# Fitting a helical minibinder to a kinase regulatory subunit

This site asks a binder to deal with oily and charged chemistry side by side. Its strands carry aromatic and aliphatic side chains, while the neighboring loops are rich in carboxylates, which are costly to pull out of water without a polar partner. The target is the cyclin-dependent kinases regulatory subunit from Alveolata.

Target sequence: MPHYPDEIEYSEKYVDDRFEYRHVLLPKAVAKDMYKLTGAKRLLEEDEWRNLGVTQSRGWAHYEIHRPEPHILLFRRLLGTDPQTGKVPDAKVADAAAGAGRQ

Starting binder, 66 residues: DELERLLAQLEAGGYEEAYREARAFVNFVERLRREGRESRRKIRRMRRFAVSFLRYLLQRYRRAHQ

Structure prediction before any mutation:
């Protein structure tokens, strides 16, 4: 059975060697608003999840939809992201892009 | 046990990005359990979500690579 919290619930952050992650659980009423907005068929843009009431620093991307429980929002950002600007220094961005682009 | 089995399947499938993410999440859940700051009920819920998420990743990546 899906679990819906009474208030927006934020996980602690967890990491791998490239990204930090956080998941955010939406209350049922907020999840209904999200369903009206996107049908749970596309990722939320930053202004969209902020308008739903999710409050966190900058640079987080809603990067994946967990289809069995779309109200659990999956966020990540590159390690080294400045939480005030949401940006990574140019050298780190170039390294990440080079890794992805060389496939 | 189920999480370990799913992690092994992700690793064996060669889905490196998915495996890395799944490992990070499983390690996080185990850390929460070991620290004891969260209730047993919340830890069980987190483990259930972890199983669901790893199964979802495995399904998705197998379809994309078939």
């Amino acid at each position: 059975m899906p679990h819906y919290p009474d208030e927006i619930e934020y996980s602690e952050k967890y990491v791998d060697d490239r990204f930090e992650y956080r998941h955010v659980l939406l209350p049922k009423a907020v999840a209904k608003d999200m369903y009206k907005l996107t049908g749970a068929k596309r990722l939320l843009e930053e202004d969209e999840w902020r308008n739903l009431g999710v409050t966190q620093s900058r640079g987080w991307a809603h990067y994946e939809i967990h289809r069995p429980e779309p109200h659990i929002l999956l966020f990540r950002r590159l390690l080294g992201t400045d939480p005030q600007t949401g940006k990574v220094p140019d050298a780190k961005v170039a390294d990440a892009a080079a890794g992805a682009g060389r496939q | 046990d189920e999480l370990e089995r799913l992690l092994a399947q992700l690793e064996a499938g060669g889905y490196e990005e998915a495996y890395r993410e799944a490992r990070a999440f499983v390690n996080f859940v185990e850390r929460l359990r070991r620290e004891g700051r969260e209730s047993r009920r919340k830890i069980r819920r987190m483990r259930r979500f972890a199983v669901s998420f790893l199964r979802y990743l495995l399904q998705r990546y197998r379809r994309a690579h078939q």

The structures, and every verdict on whether binding rises, falls or holds, are computed rather than measured. Each variant is made from and compared with the working design, the best so far.

## Small side chains facing the target's loops

Does the A24->G variant gain or lose affinity for the target?

Prediction: It loses a great deal. Binder A24, on helix 2, rests against target D16, and with glycine the complex cannot be modelled reliably. Losing the methyl group may both remove packing and loosen the helix. Alanine stays.

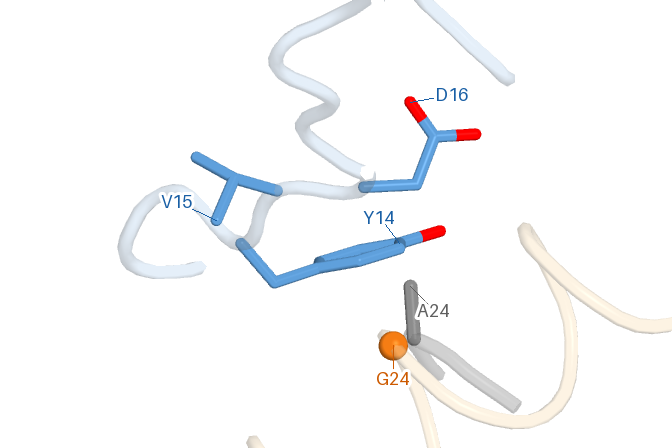
A24->G beside target Y14, V15 and D16, with the old side chain gray, the new one orange and target residues blue. The close-ups each come from a single predicted structure, whose polar contacts are dashed; a bond that most other predictions lack is treated as absent in the text.

How does S52->Q alter the interaction with the target?

Prediction: It is greatly diminished. Binder S52, on helix 3, hydrogen-bonds to target H66. Glutamine yields no dependable binding arrangement, so it is only an inference that the longer side chain lacks room. Serine stays.

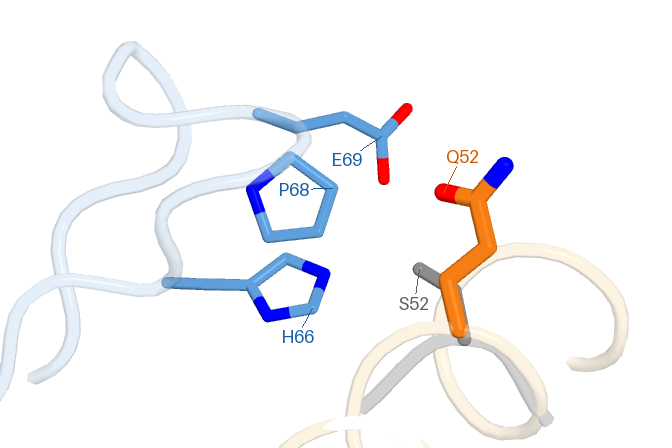
S52->Q, laid onto the earlier design's pose, near target H66, P68 and E69.

Is binding impaired by L32->V, R37->K and S52->D together?

Prediction: Yes, severely. In the working design, L32 on helix 2 grazes target E12, loop residue R37 forms a salt bridge with it, and S52 bonds to target H66. The variant's placement is uncertain. An aspartate near target E69 could be repelled, but no single change can be blamed. All are dropped.

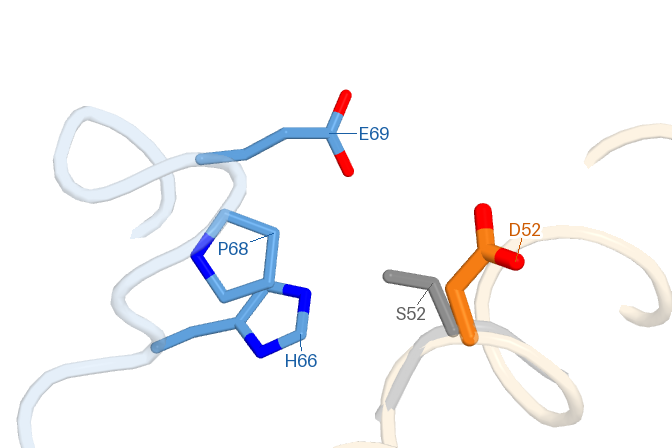
S52->D near target H66, P68 and E69.

## Helix 3 and the target's histidines

Is the effect of R45->Y on affinity enhancing, neutral or detrimental?

Prediction: Detrimental. Binder R45 lies against target H3, hydrogen-bonds to it and pairs with target E9. Tyrosine touches target H3 and L25 but makes neither polar link. Those losses or the bulky ring may outweigh a new bond from binder Y56 to target E64. Arginine stays.

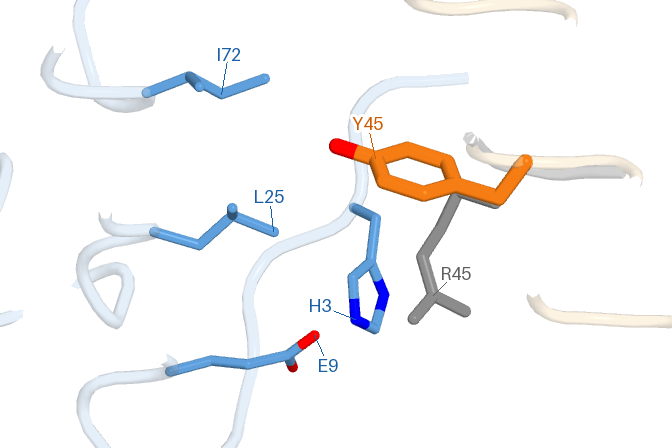
R45->Y among target H3, E9, L25 and I72.

Does the F49->M variant gain or lose affinity?

Prediction: It loses affinity. Binder F49 nestles among target H23, H66 and I72. Methionine gives up H66, although binder Y56 again bonds to target E64. A broad, rigid ring probably fills this space better than a flexible chain. Phenylalanine stays.

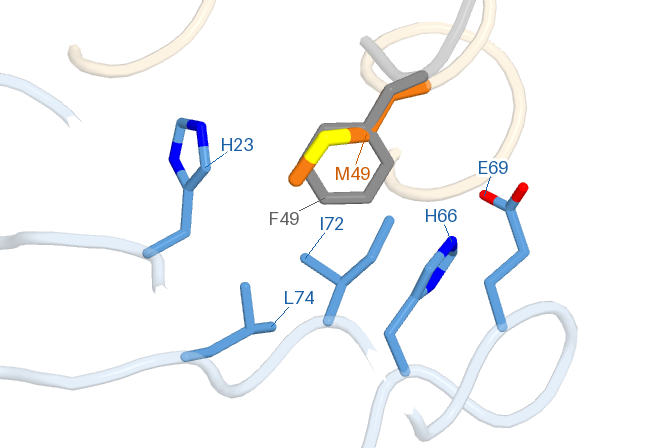
F49->M among target H23, H66, I72 and L74.

What does F53->D do to the interaction?

Prediction: It leaves it about the same. Binder F53 covers target H66 and L74; aspartate leaves L74 but adds a hydrogen bond to H66. Binder F49 takes up target L74, perhaps compensating, while binder R31 and Y56 lose contacts. The change is not kept.

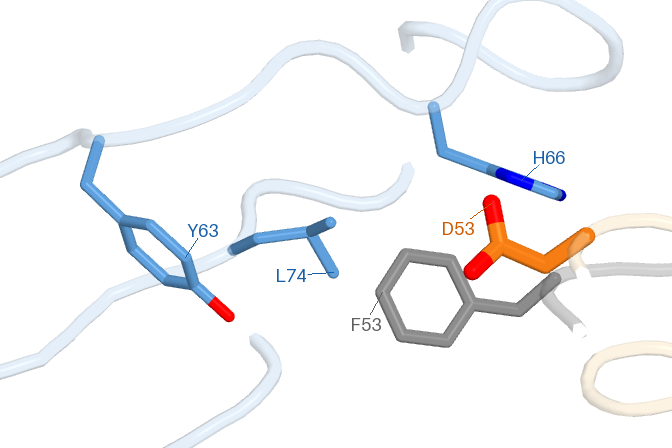
F53->D near target Y63, H66 and L74.

## Around target Y14 and the acidic loops

Is binding impaired by F25->L?

Prediction: Not at all; it is enhanced. Binder F25, on helix 2, touches target Y14 and H23, whereas leucine touches only Y14. Elsewhere, binder F49 reaches target L74, binder Y56 contacts and bonds to target E64, and binder R45 loses its bridge to target E9. The smaller side chain may let the helices settle better. L25 joins the working design.

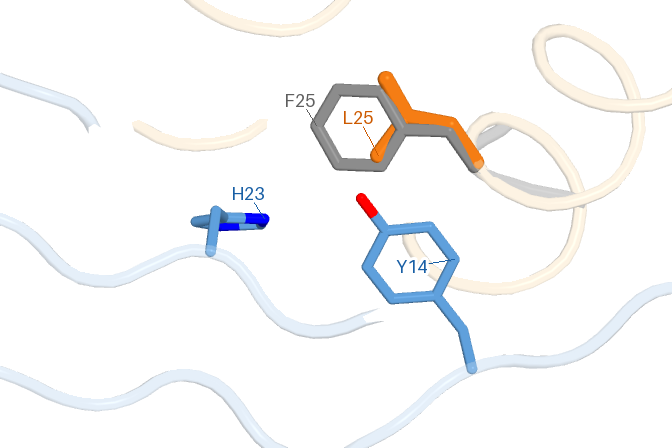
F25->L beside target Y14 and H23.

Taken together, are R20->K, F28->I and Y56->F enhancing, neutral or detrimental?

Prediction: Roughly neutral. On helix 2, lysine preserves the salt bridge to target D17, and isoleucine holds target E12 and Y14 but not S11. On helix 3, phenylalanine retains tyrosine's packing without its hydrogen bonds to target E64 and the I65 backbone. Similar chemistry may suffice, or gains may cancel losses. None is kept.

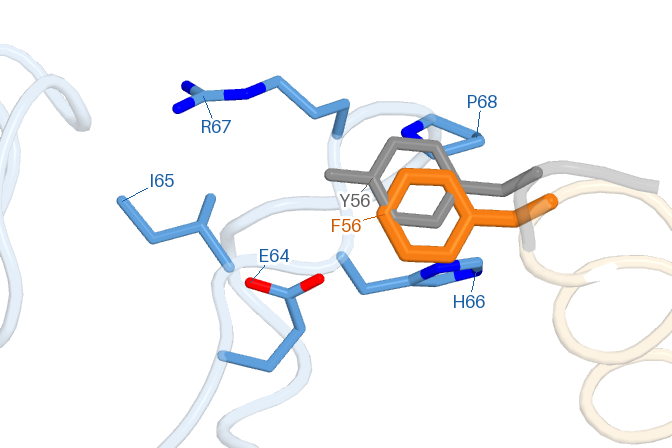
Y56->F along the target loop from E64 to P68.

Does the R31->W variant gain or lose affinity?

Prediction: It loses affinity. Binder R31, on helix 2, pairs with target E12 and bonds to the backbone of target K13. Tryptophan only brushes E12. The cost could come from the missing polar links or from accommodating a large ring. Arginine stays.

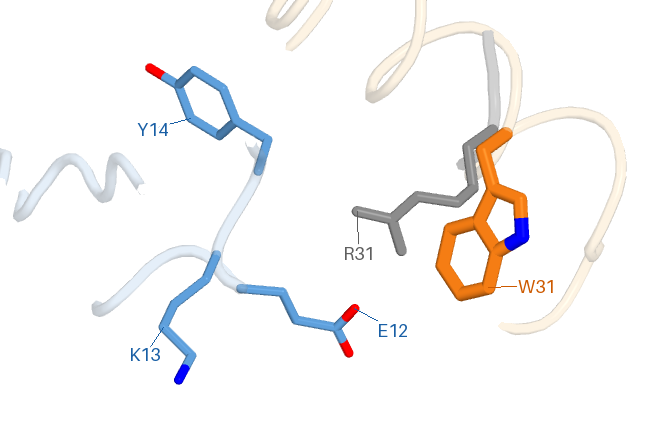
R31->W near target E12, K13 and Y14.

How does F28->Y alter the interaction?

Prediction: It is enhanced. The binder's ring still lies on target S11, E12 and Y14, and now also meets H23 and hydrogen-bonds to the E12 backbone. The hydroxyl plausibly adds a polar anchor while preserving the aromatic fit. Binder A24 shifts from target D16 to V15 and Y21, and binder F49 leaves target L74. Y28 is carried forward with L25.

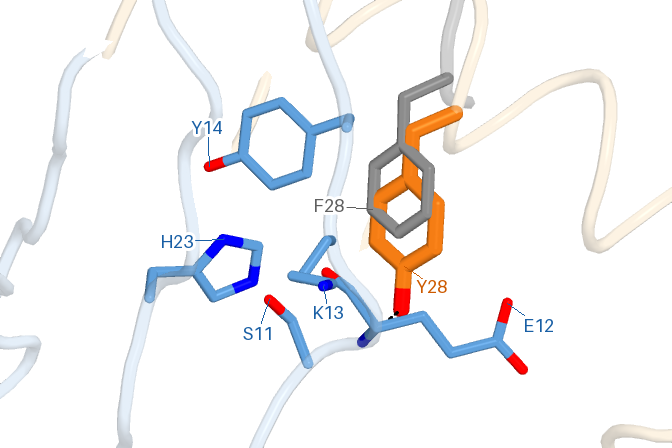
F28->Y among target S11, E12, Y14 and H23.

## The charged edges of the interface

Is binding impaired by R5->E, V29->I and Y56->F together?

Prediction: No, it is essentially preserved. Binder positions 5, on helix 1, and 29, on helix 2, make no lasting contact before or after. Phenylalanine again keeps its packing on the target loop from E64 to P68 without hydrogen bonds, suggesting that this hydroxyl is dispensable. None is kept.

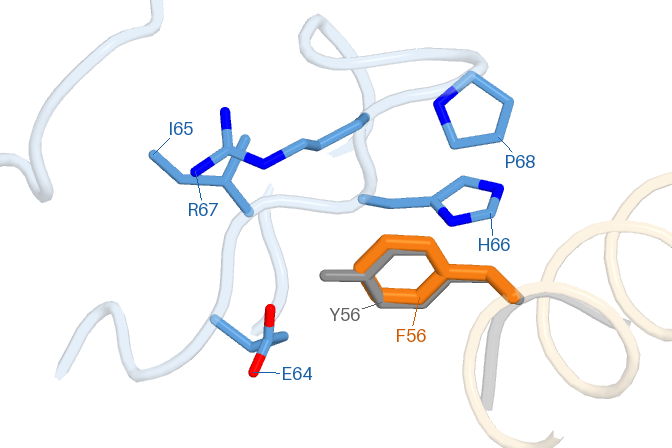
Y56->F beside target E64, I65, H66, R67 and P68.

Is R20->N enhancing, neutral or detrimental to affinity?

Prediction: About neutral. Asparagine still leans on target D16 but loses the salt bridge to D17. It also removes a positive charge close to target R18, so lost attraction and relieved repulsion may balance. The working design keeps R20.

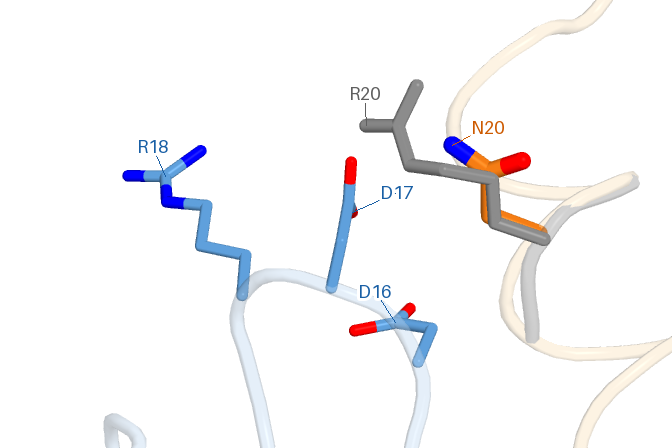
R20->N near target D16, D17 and R18.

Does a variant with R31->L, R37->K and Y56->R gain or lose affinity?

Prediction: Neither; affinity is about unchanged. Binder positions 31 and 37 let go of the target, giving up their salt bridges to its E12. Binder R56 retains only the packing on target R67 and P68. This tolerance suggests that tryptophan's problem at 31 goes beyond a lost bridge, though the accompanying changes could mask a cost. None is kept.

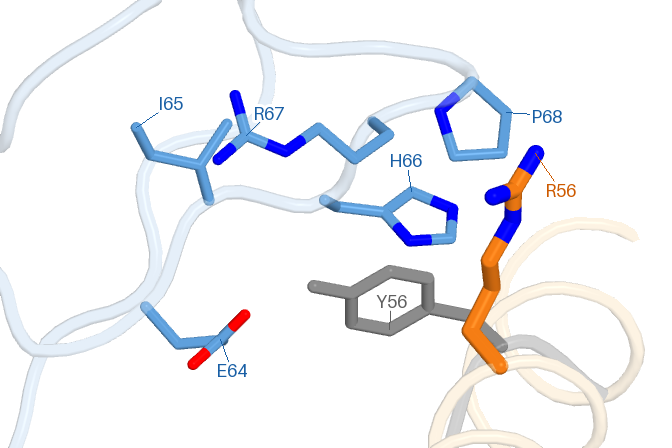
Y56->R along the target loop from E64 to P68.

## Along the face of helix 3

What does R60->V do to the interaction?

Prediction: It leaves it essentially unaltered. Binder R60 pairs with target E64 but also sits near the positive target R67. Valine makes no persistent contact, so again an attraction and a repulsion may cancel. Arginine stays.

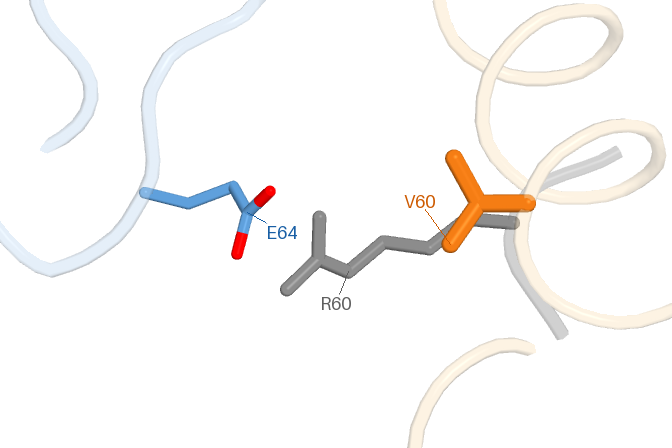
R60->V near target E64.

Is binding impaired by M46->T?

Prediction: No, it is about the same. Both methionine and threonine merely skim target H23, so this binder position probably contributes little directly. Binder F49 regains target L74 without evident benefit. The change is not kept.

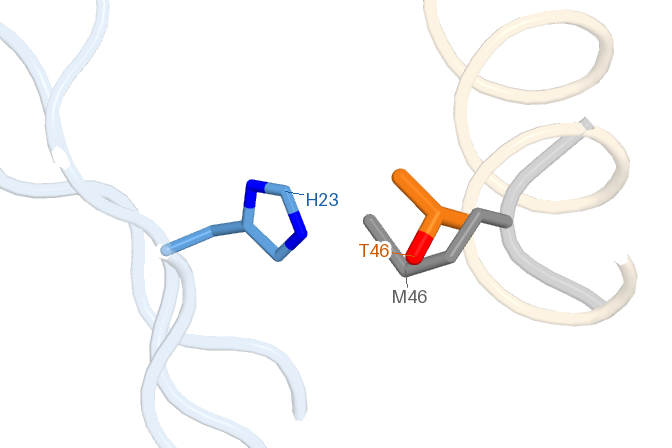
M46->T beside target H23.

Is the effect of R45->L enhancing, neutral or detrimental?

Prediction: Roughly neutral. Leucine keeps arginine's packing on target H3 but not its hydrogen bond. The working design already lacks the bridge to target E9, which, along with leucine's smaller size, may explain the contrast with tyrosine. Arginine stays.

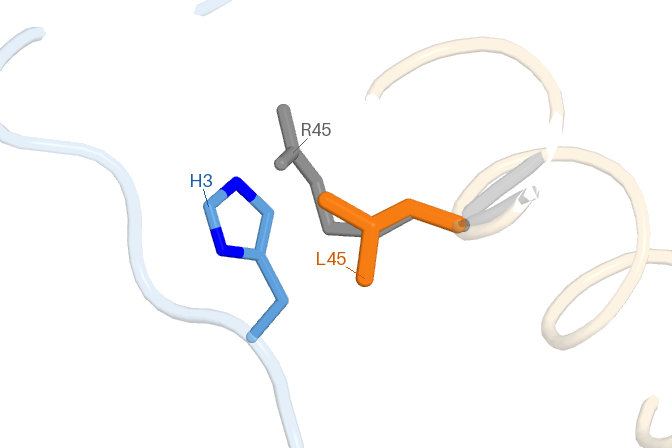
R45->L beside target H3.

Does a variant with D1->S, M46->L and F53->R gain or lose affinity?

Prediction: It gains affinity. Binder position 1, at the chain's tip, has no stable contact either way, and 46 still only skims target H23. R53 keeps phenylalanine's packing on target H66 and L74 and adds a salt bridge to E64. Binder S52 gains a bond to target E69, while binder Y56 loses its bond to target E64. Arginine's long stem and charged tip offer a plausible explanation, but no variant isolates that change. All three are kept.

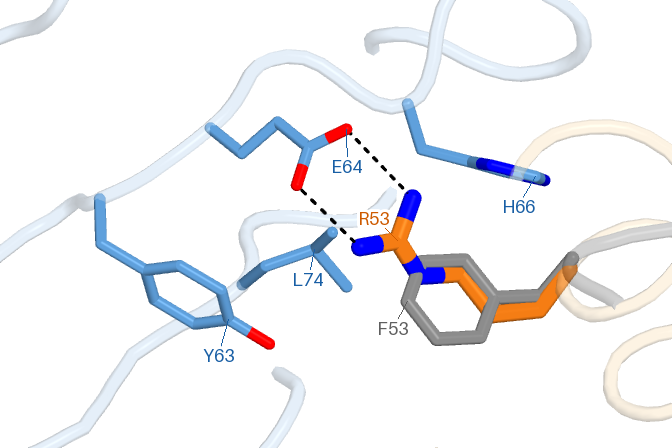
F53->R among target Y63, E64, H66 and L74.

## The whole interface

This last variant is the best overall and is predicted to bind far better than the start. It carries D1->S, F25->L, F28->Y, M46->L and F53->R.

Final sequence: SELERLLAQLEAGGYEEAYREARALVNYVERLRREGRESRRKIRRLRRFAVSRLRYLLQRYRRAHQ

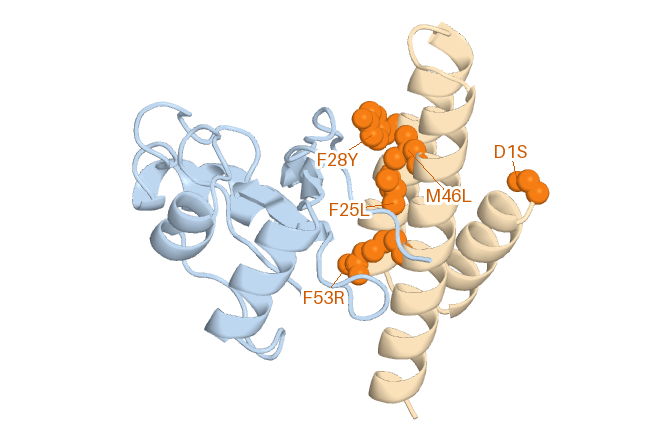
The final complex, with the target pale blue, the binder pale orange and side chains that differ from the start as orange spheres.

## What this target wants

On binder helix 2, the predictions favor alanine at 24, leucine at 25 against target Y14, and tyrosine at 28, which combines ring packing with a backbone hydrogen bond. Binder E21 contacts target Y21 and Y63, but its importance is untested.

On helix 3, they favor phenylalanine at 49 among target H23, H66 and I72, and a small, polar serine at 52. Arginine at 53 appears to suit target E64, though its support comes from a combined change. Binder positions 20, 37, 46, 56 and 60 tolerate alternatives, some tested only in combination, so a modelled salt bridge need not be essential.

The predictions argue against glycine at 24, methionine at 49, glutamine and possibly aspartate at 52, and bulky aromatic rings in place of the arginines at 31 and 45.